# Replacements in a minibinder against a nuclear transport factor 2 family protein

The target was a nuclear transport factor 2 family protein from Bacteroidota.

Target sequence: MRFIFFGAFIFLMSLSALHAQSGNIEDRKEIMMVLAEQAMAWNEGNIPEYMNGYWRSDSLVFVGSKGVTKGWEKTLENYQSSYPNKAAMGTLKFDIVDLYPIADNTYFMIGKWHLTRLQGNLNGHFTLVWKLINGKWKIVSDHSS

Starting binder sequence: MDEKLEKKFAKQAEVAEEFAENFDDRREELDKLIEKAEKKGQGRKFQKYVYLLEQFYGKQPDGIFEEALLFDSFVKDIEELLE

Backbone model:
């Protein structure tokens, strides 16, 4: 078990190093910091602060179970309507499955989200497109299921 | 066989193996440092880092060398903030 595990790990590390993925450590670090700040804001019951991870633009795209929402303000309103209090918000945990560049200053993220709530736990998956905008990494497209 | 390429893979394997062998010990040291900071009223500075470190806990070590570098980078940030 461990030998297969290390073998796969070495193979993946070698491919990443040869593709020059190591040069993106600071970008990945910054993106992960934004996601962590979002989780902390959510877990403090602060949806407006959670929204700081998203691109503040009418062009922001959010796709959820109820369809497509365009715009930062409408996305904020939908979160506040769907999660009207701390009990509804629960405790949020992210699991990052993958994070890789897809263009200059543009990353794709795949992850899992989990909400622990007294009224019943929820979970799902998401994909995010991150872009560097005015020196800050922002989510420009979010598809959560 | 390309001896230079084989040496590069062997070195990367050594780094990955050291990460996997030491991960639980470094995590336990960090948890103690963060607990110490919480007792001094400094815990809020570090909660996002605690959250980030959990991304590495329980993962199968089929991750890439970049995850080891990311983990080490976050550890260094925490150590600096506790200074």
């Amino acid at each position: 078990m461990r030998f297969i595990f290390f073998g796969a790990f070495i193979f993946l590390m070698s491919l990443s190093a040869l593709h020059a993925q190591s040069g993106n450590i600071e970008d990945r670090k910054e993106i992960m910091m934004v996601l962590a700040e979002q989780a902390m804001a959510w877990n403090e019951g602060n949806i407006p602060e959670y929204m700081n991870g998203y691109w503040r633009s009418d062009s922001l795209v959010f796709v959820g179970s109820k369809g497509v929402t365009k715009g930062w303000e409408k996305t904020l309103e939908n979160y506040q309507s769907s999660y009207p209090n701390k009990a509804a918000m629960g405790t949020l945990k992210f699991d990052i499955v993958d994070l890789y560049p897809i263009a200059d200053n543009t990353y794709f993220m795949i992850g899992k989200w989990h909400l622990t709530r007294l009224q019943g736990n929820l979970n799902g998956h998401f994909t995010l497109v991150w872009k560097l905008i005015n020196g800050k990494w922002k989510i420009v497209s979010d598809h959560s299921s | 066989m390309d001896e230079k390429l084989e040496k590069k893979f062997a070195k990367q394997a050594e780094v990955a193996e050291e990460f996997a062998e030491n991960f639980d010990d470094r995590r336990e040291e960090l948890d103690k440092l963060i607990e110490k900071a919480e007792k001094k009223g400094q815990g809020r500075k570090f909660q996002k880092y605690v959250y980030l470190l959990e991304q590495f806990y329980g993962k199968q070590p089929d991750g890439i060398f970049e995850e080891a570098l990311l983990f080490d980078s976050f550890v260094k940030d925490i150590e600096e903030l506790l200074e």

All structures and outcomes described here were predicted computationally and have not been verified by measurement.

## Round 1: Q55M

The starting binder served as the first parent sequence. Its Q55, on helix 2, hydrogen-bonded to the backbone of target strand residues F94 and I96. Q55M essentially left predicted binding as it was and was not kept. The binder shifted and M55 rested against target M32, so a nonpolar contact may have offset the lost hydrogen bonds.

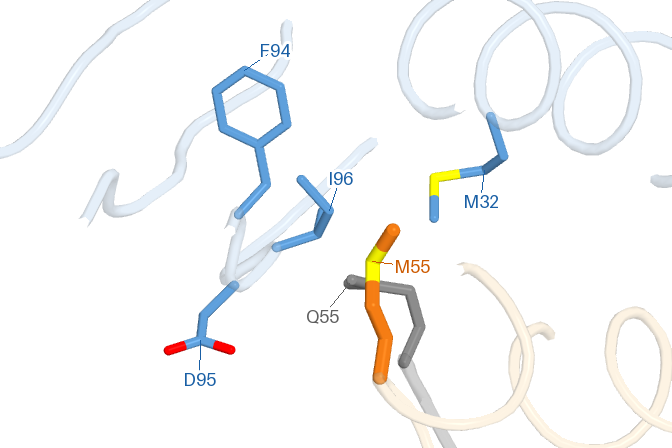
Q55M, with the old side chain in gray, the new one in orange, and target M32, F94, D95 and I96 in blue. Dashes in these pictures mark polar contacts in a single prediction; the text follows the consensus of the predictions, so the two can differ.

## Round 2: G63D and F65L

Neither binder G63, in a loop, nor F65, on helix 3, touched the target consistently. Replacing both made modelled binding no different, and the parent sequence stood. In an altered pose, D63 only grazed target Q21 and L65 found no lasting partner, apparently too little to matter.

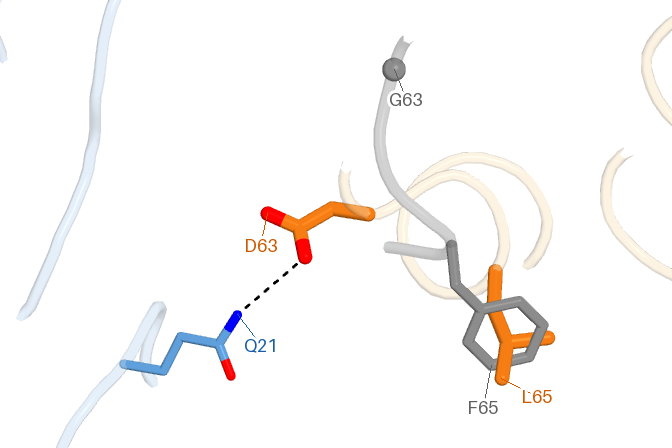
G63D and F65L near target Q21, with the old binder superimposed on the new pose.

## Round 3: F74H

Binder F74, on helix 3, lay against target K29 and M33. With F74H, the modelled complex seemed more loosely bound, and the replacement was dropped. No reliable pose emerged, so the new contacts were unknown. Polar histidine may have been a poor match for methionine and the hydrocarbon stem of lysine.

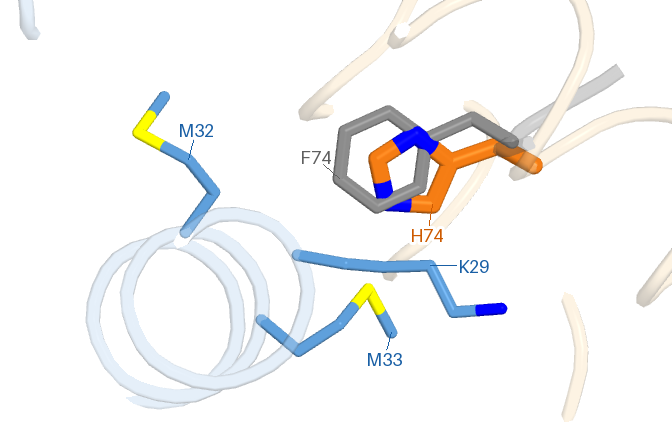
F74H with target K29, M32 and M33.

## Round 4: Q12I and I64T

Binder Q12, on helix 1, and I64, in a loop, both lacked stable target contacts. The paired replacements had no clear consequence for predicted complex formation and were not retained. Although the binder moved, neither new side chain engaged the target, which probably explained the result.

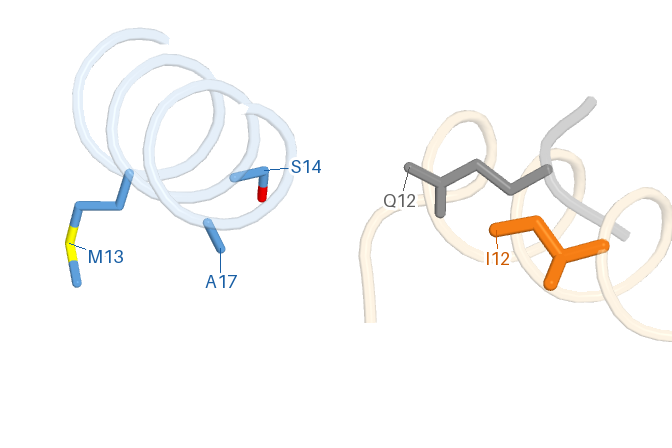
Q12I with target M13, S14 and A17.

## Round 5: A16V

Binder A16, also on helix 1, had no regular partner on the target. The A16V variant was expected to bind about as tightly as the parent sequence and was set aside. The pose changed, but the larger, branched valine gained no persistent contact.

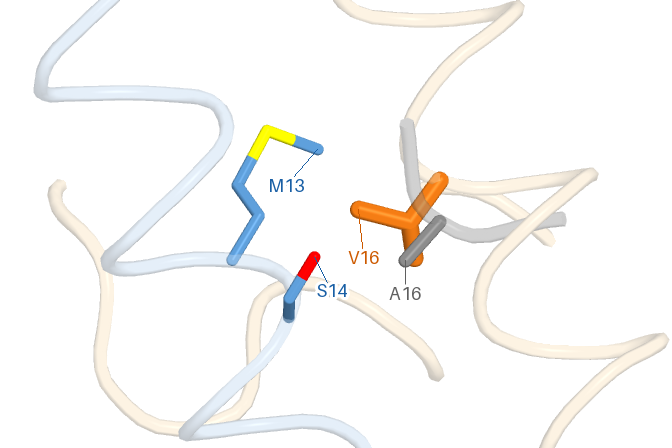
A16V with target M13 and S14, the old binder overlaid on the new pose.

## Round 6: P61E

P61 sat in a binder loop without sustained target contact. In effect, P61E left computed binding unchanged, so proline stayed. The binder repositioned, yet E61 formed no lasting interaction, suggesting that neither proline's rigidity nor an added negative charge mattered much here.

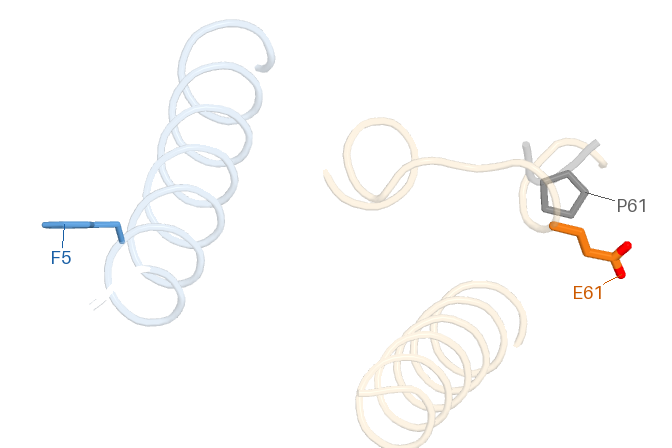
P61E with target F5.

## Round 7: A16M

A16M placed a long, flexible side chain on binder helix 1, where alanine had made no stable target contact. It made predicted binding no different and was not adopted. Like valine before it, methionine remained unengaged, so extra nonpolar bulk here appeared to offer nothing.

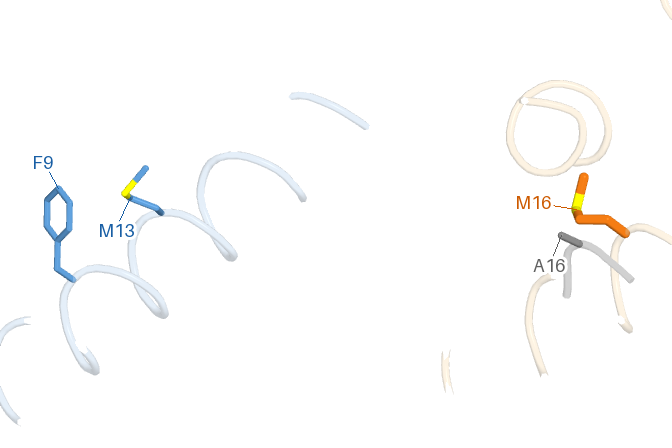
A16M with target F9 and M13.

## Round 8: G58Q

Binder G58, in the loop after helix 2, had no consistent contact with the target. With G58Q, the modelled complex seemed more tightly bound, and this variant became the parent sequence.

Q58 brushed target K93 and D95 in a shifted pose. Meanwhile, binder E66 lost its salt bridge to target R28, and binder S73 its packing against target K29. These contacts did not readily explain the gain, although replacing flexible glycine may have steadied the loop.

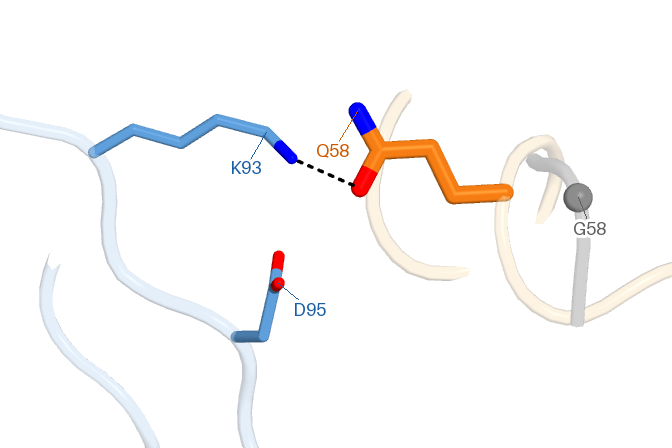
G58Q with target K93 and D95.

## Round 9: F9M

F9, on binder helix 1, did not reliably touch the target. For complex formation, the predicted consequence of F9M was negligible, and the parent sequence kept G58Q alone. Methionine likewise made no stable contact despite a change in pose, suggesting that the aromatic ring was dispensable.

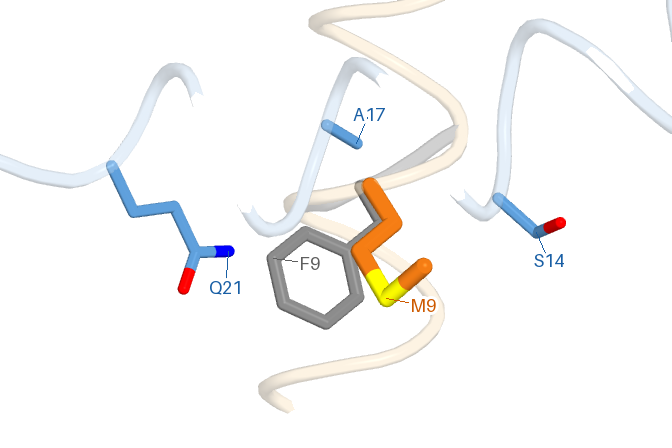
F9M with target S14, A17 and Q21, the old binder superimposed on the new pose.

## Round 10: E35K

E35K reversed a charge on binder helix 1, at a position without regular target contact. The variant was expected to bind about as tightly as the parent sequence and was not carried forward. K35 found no partner either. Elsewhere, binder E66 and S73 gained packing against target I25 and K29, respectively, while binder L70 lost contact with target R28, with no evident net effect.

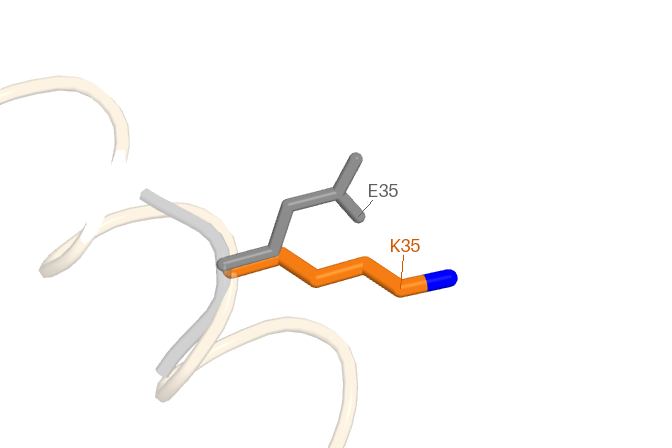
E35K, with the old binder overlaid on the new pose and no target residue near enough to draw.

## Round 11: F74I

In the parent sequence, F74 on helix 3 now touched target K29, M32 and M33. The effect of F74I was to boost predicted binding, and it joined G58Q in the parent sequence.

I74 retained only the contact with target K29, and binder L70 lost its packing against target R28, so the contacts alone did not account for the improvement. Taken with F74H, the result suggested that this position favored a nonpolar side chain but did not need a ring.

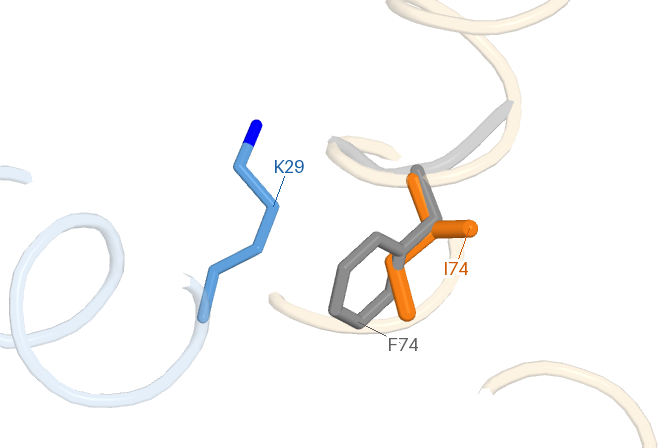
F74I with target K29, the old binder superimposed on the new pose.

## Round 12: Q55M and F56Y

On binder helix 2, Q55 hydrogen-bonded to the backbone of target F94, while neighboring F56 had no stable target contact. Together, Q55M and F56Y made predicted binding much stronger, and both entered the parent sequence.

In a shifted pose, M55 nestled among target L35, A36, F94 and I96, and its backbone hydrogen-bonded to that of I96. Y56 hydrogen-bonded to target R28 and lay against target M32 and I96. Binder Y51 exchanged its hydrogen bond to the target F94 backbone for one to target N43, and gained packing against target M40. Binder K59 lost a hydrogen bond to the target I96 backbone, and binder F65 lost contact with target Q21.

Methionine plausibly filled a nonpolar patch between the target's helix and strand, while tyrosine offered both a packing ring and a hydroxyl. Neither could be credited alone: Q55M had been neutral in an earlier parent sequence, and F56Y was never tested separately.

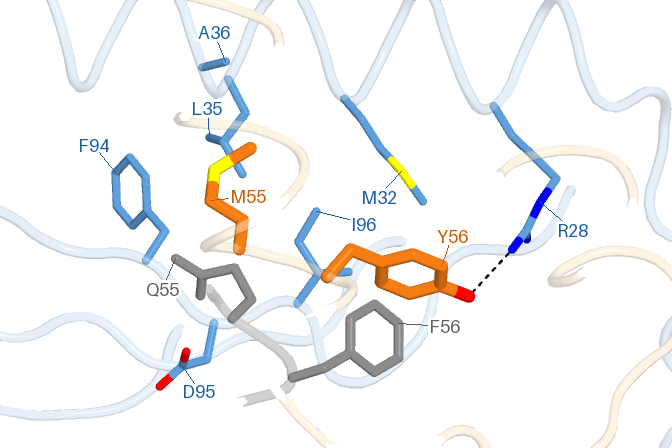
Q55M and F56Y with target R28, M32, L35, A36, F94 and I96.

## Round 13: E66D

Binder E66, on helix 3, rested against target I25. With E66D, which preserved the charge but removed a methylene group, the modelled complex seemed far more loosely bound, and glutamate was retained.

D66 only skimmed target Q21, S22 and I25. As the binder moved, M55 lost its backbone hydrogen bond to target I96, Y56 lost its packing there, and L70 separated from target M32. New contacts from binder F9 to target L18 and binder M55 to target M32 evidently did not compensate. Glutamate's reach may have helped hold the whole pose.

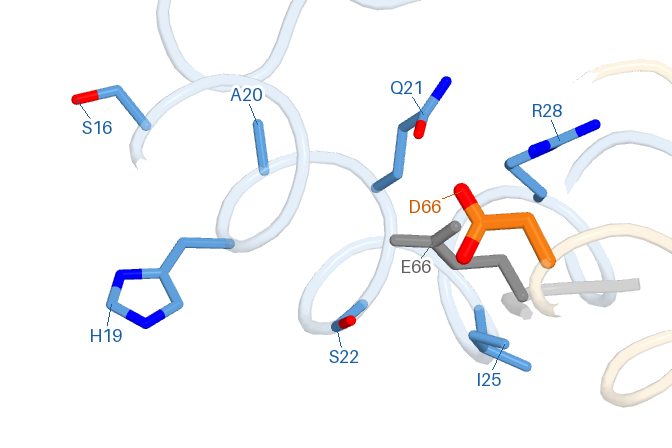
E66D with target Q21, S22, I25 and R28.

## Round 14: M55L

Binder M55, on helix 2, contacted target L35, A36, F94 and I96 and shared a backbone hydrogen bond with I96. The predicted consequence of M55L for complex formation was a large loss, and it was rejected.

L55 touched only target M32 and F94 in a displaced pose. Binder Y56 lost its packing against target M32 and I96, and binder L70 also left M32. Hydrophobicity alone thus seemed insufficient, as the shorter, branched leucine probably could not fit where flexible methionine had.

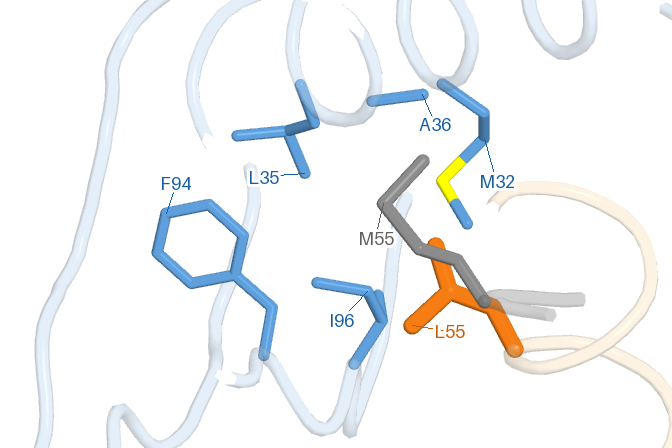
M55L with target M32, L35, A36, F94 and I96.

## Round 15: A13I and S73A

Binder A13, on helix 1, had no lasting target contact, whereas S73, on helix 3, hydrogen-bonded to target K29. The double variant was expected to bind much more weakly than the parent sequence and was discarded.

I13 remained unengaged, and A73, lacking a hydroxyl, made only glancing contact with target I25 and K29. The lost hydrogen bond was a plausible cause, but bulky isoleucine might also have disturbed the binder's own packing. The two effects were not separated.

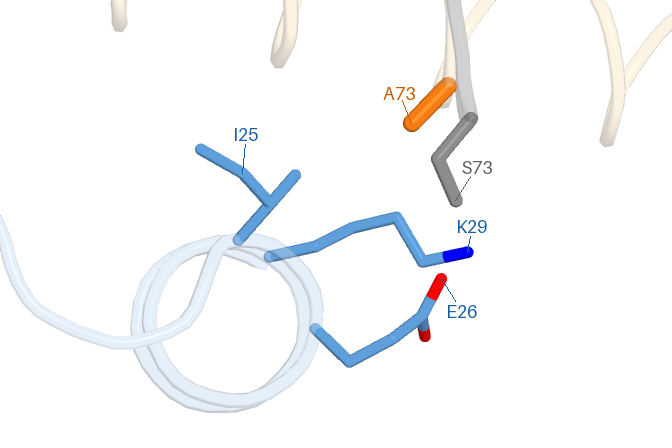
S73A with target I25, E26 and K29.

## Round 16: L69M

Binder L69, on helix 3, leaned on target I25. L69M basically left predicted binding where it was, and leucine stayed. M69 maintained the same contact in a shifted pose, suggesting that this site accepted either nonpolar shape.

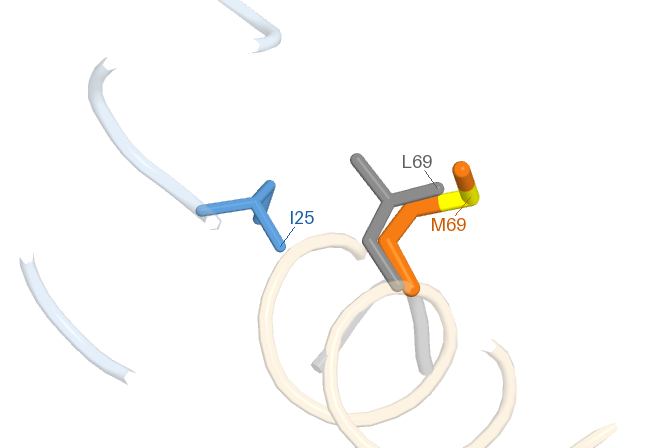
L69M with target I25, the old binder overlaid on the new pose.

## Round 17: Y51K and E66V

Binder Y51, on helix 2, covered target A36, A39 and M40 and hydrogen-bonded to target N43, while binder E66, on helix 3, touched target I25. Together, the replacements made predicted binding much weaker and were not kept.

The pose was too uncertain to assign contacts. Putting a charge in place of a ring on a nonpolar surface could have been costly, as could shortening residue 66, but their individual contributions were unresolved.

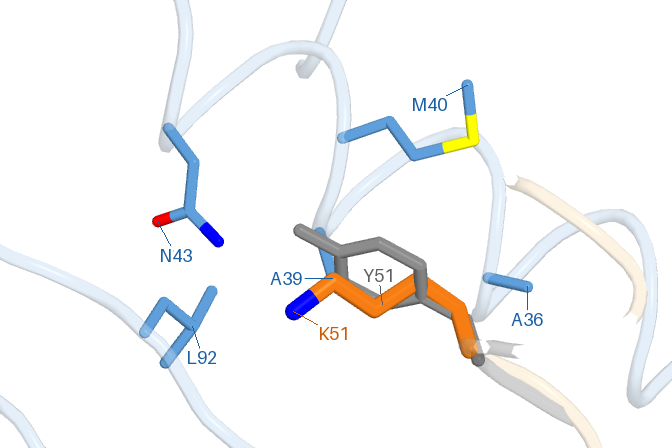
Y51K with target A36, A39, M40 and N43.

## Final design: Q55M, F56Y, G58Q and F74I

The best design overall arose in round 12 and carried these four replacements. It had a confidently modelled interface and was predicted to bind far better than the starting binder.

Final binder sequence: MDEKLEKKFAKQAEVAEEFAENFDDRREELDKLIEKAEKKGQGRKFQKYVYLLEMYYQKQPDGIFEEALLFDSIVKDIEELLE

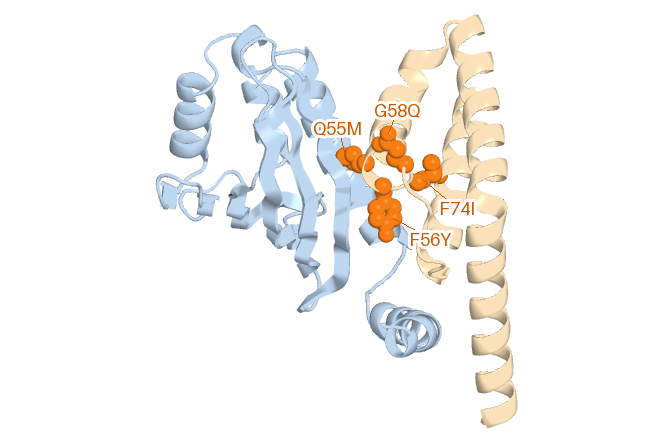
The final complex, with the target in pale blue, the binder in pale orange, and side chains changed from the start as orange spheres.

The predictions favored an interface carried by binder helices 2 and 3. On helix 2, they preferred flexible methionine at position 55, lodged among target L35, A36, F94 and I96. Flanking tyrosines at 51 and 56 combined nonpolar packing with hydrogen bonds to target N43 and R28, respectively. Binder Y49 and L52 covered target M33, and binder R44 and K48 formed salt bridges with target E44 and E37, although these positions were never varied.

On helix 3, the predictions favored nonpolar isoleucine at 74, with glutamate at 66 and either leucine or methionine at 69 against target I25. Target K29 was met by binder L70, the S73 hydroxyl and the D77 carboxylate. In the loop, glutamine was preferred to glycine at 58.

The predictions argued against leucine at 55, aspartate at 66 and histidine at 74, and against the pairs A13I with S73A and Y51K with E66V. The remaining replacements on helix 1 and around the loop offered no predicted benefit.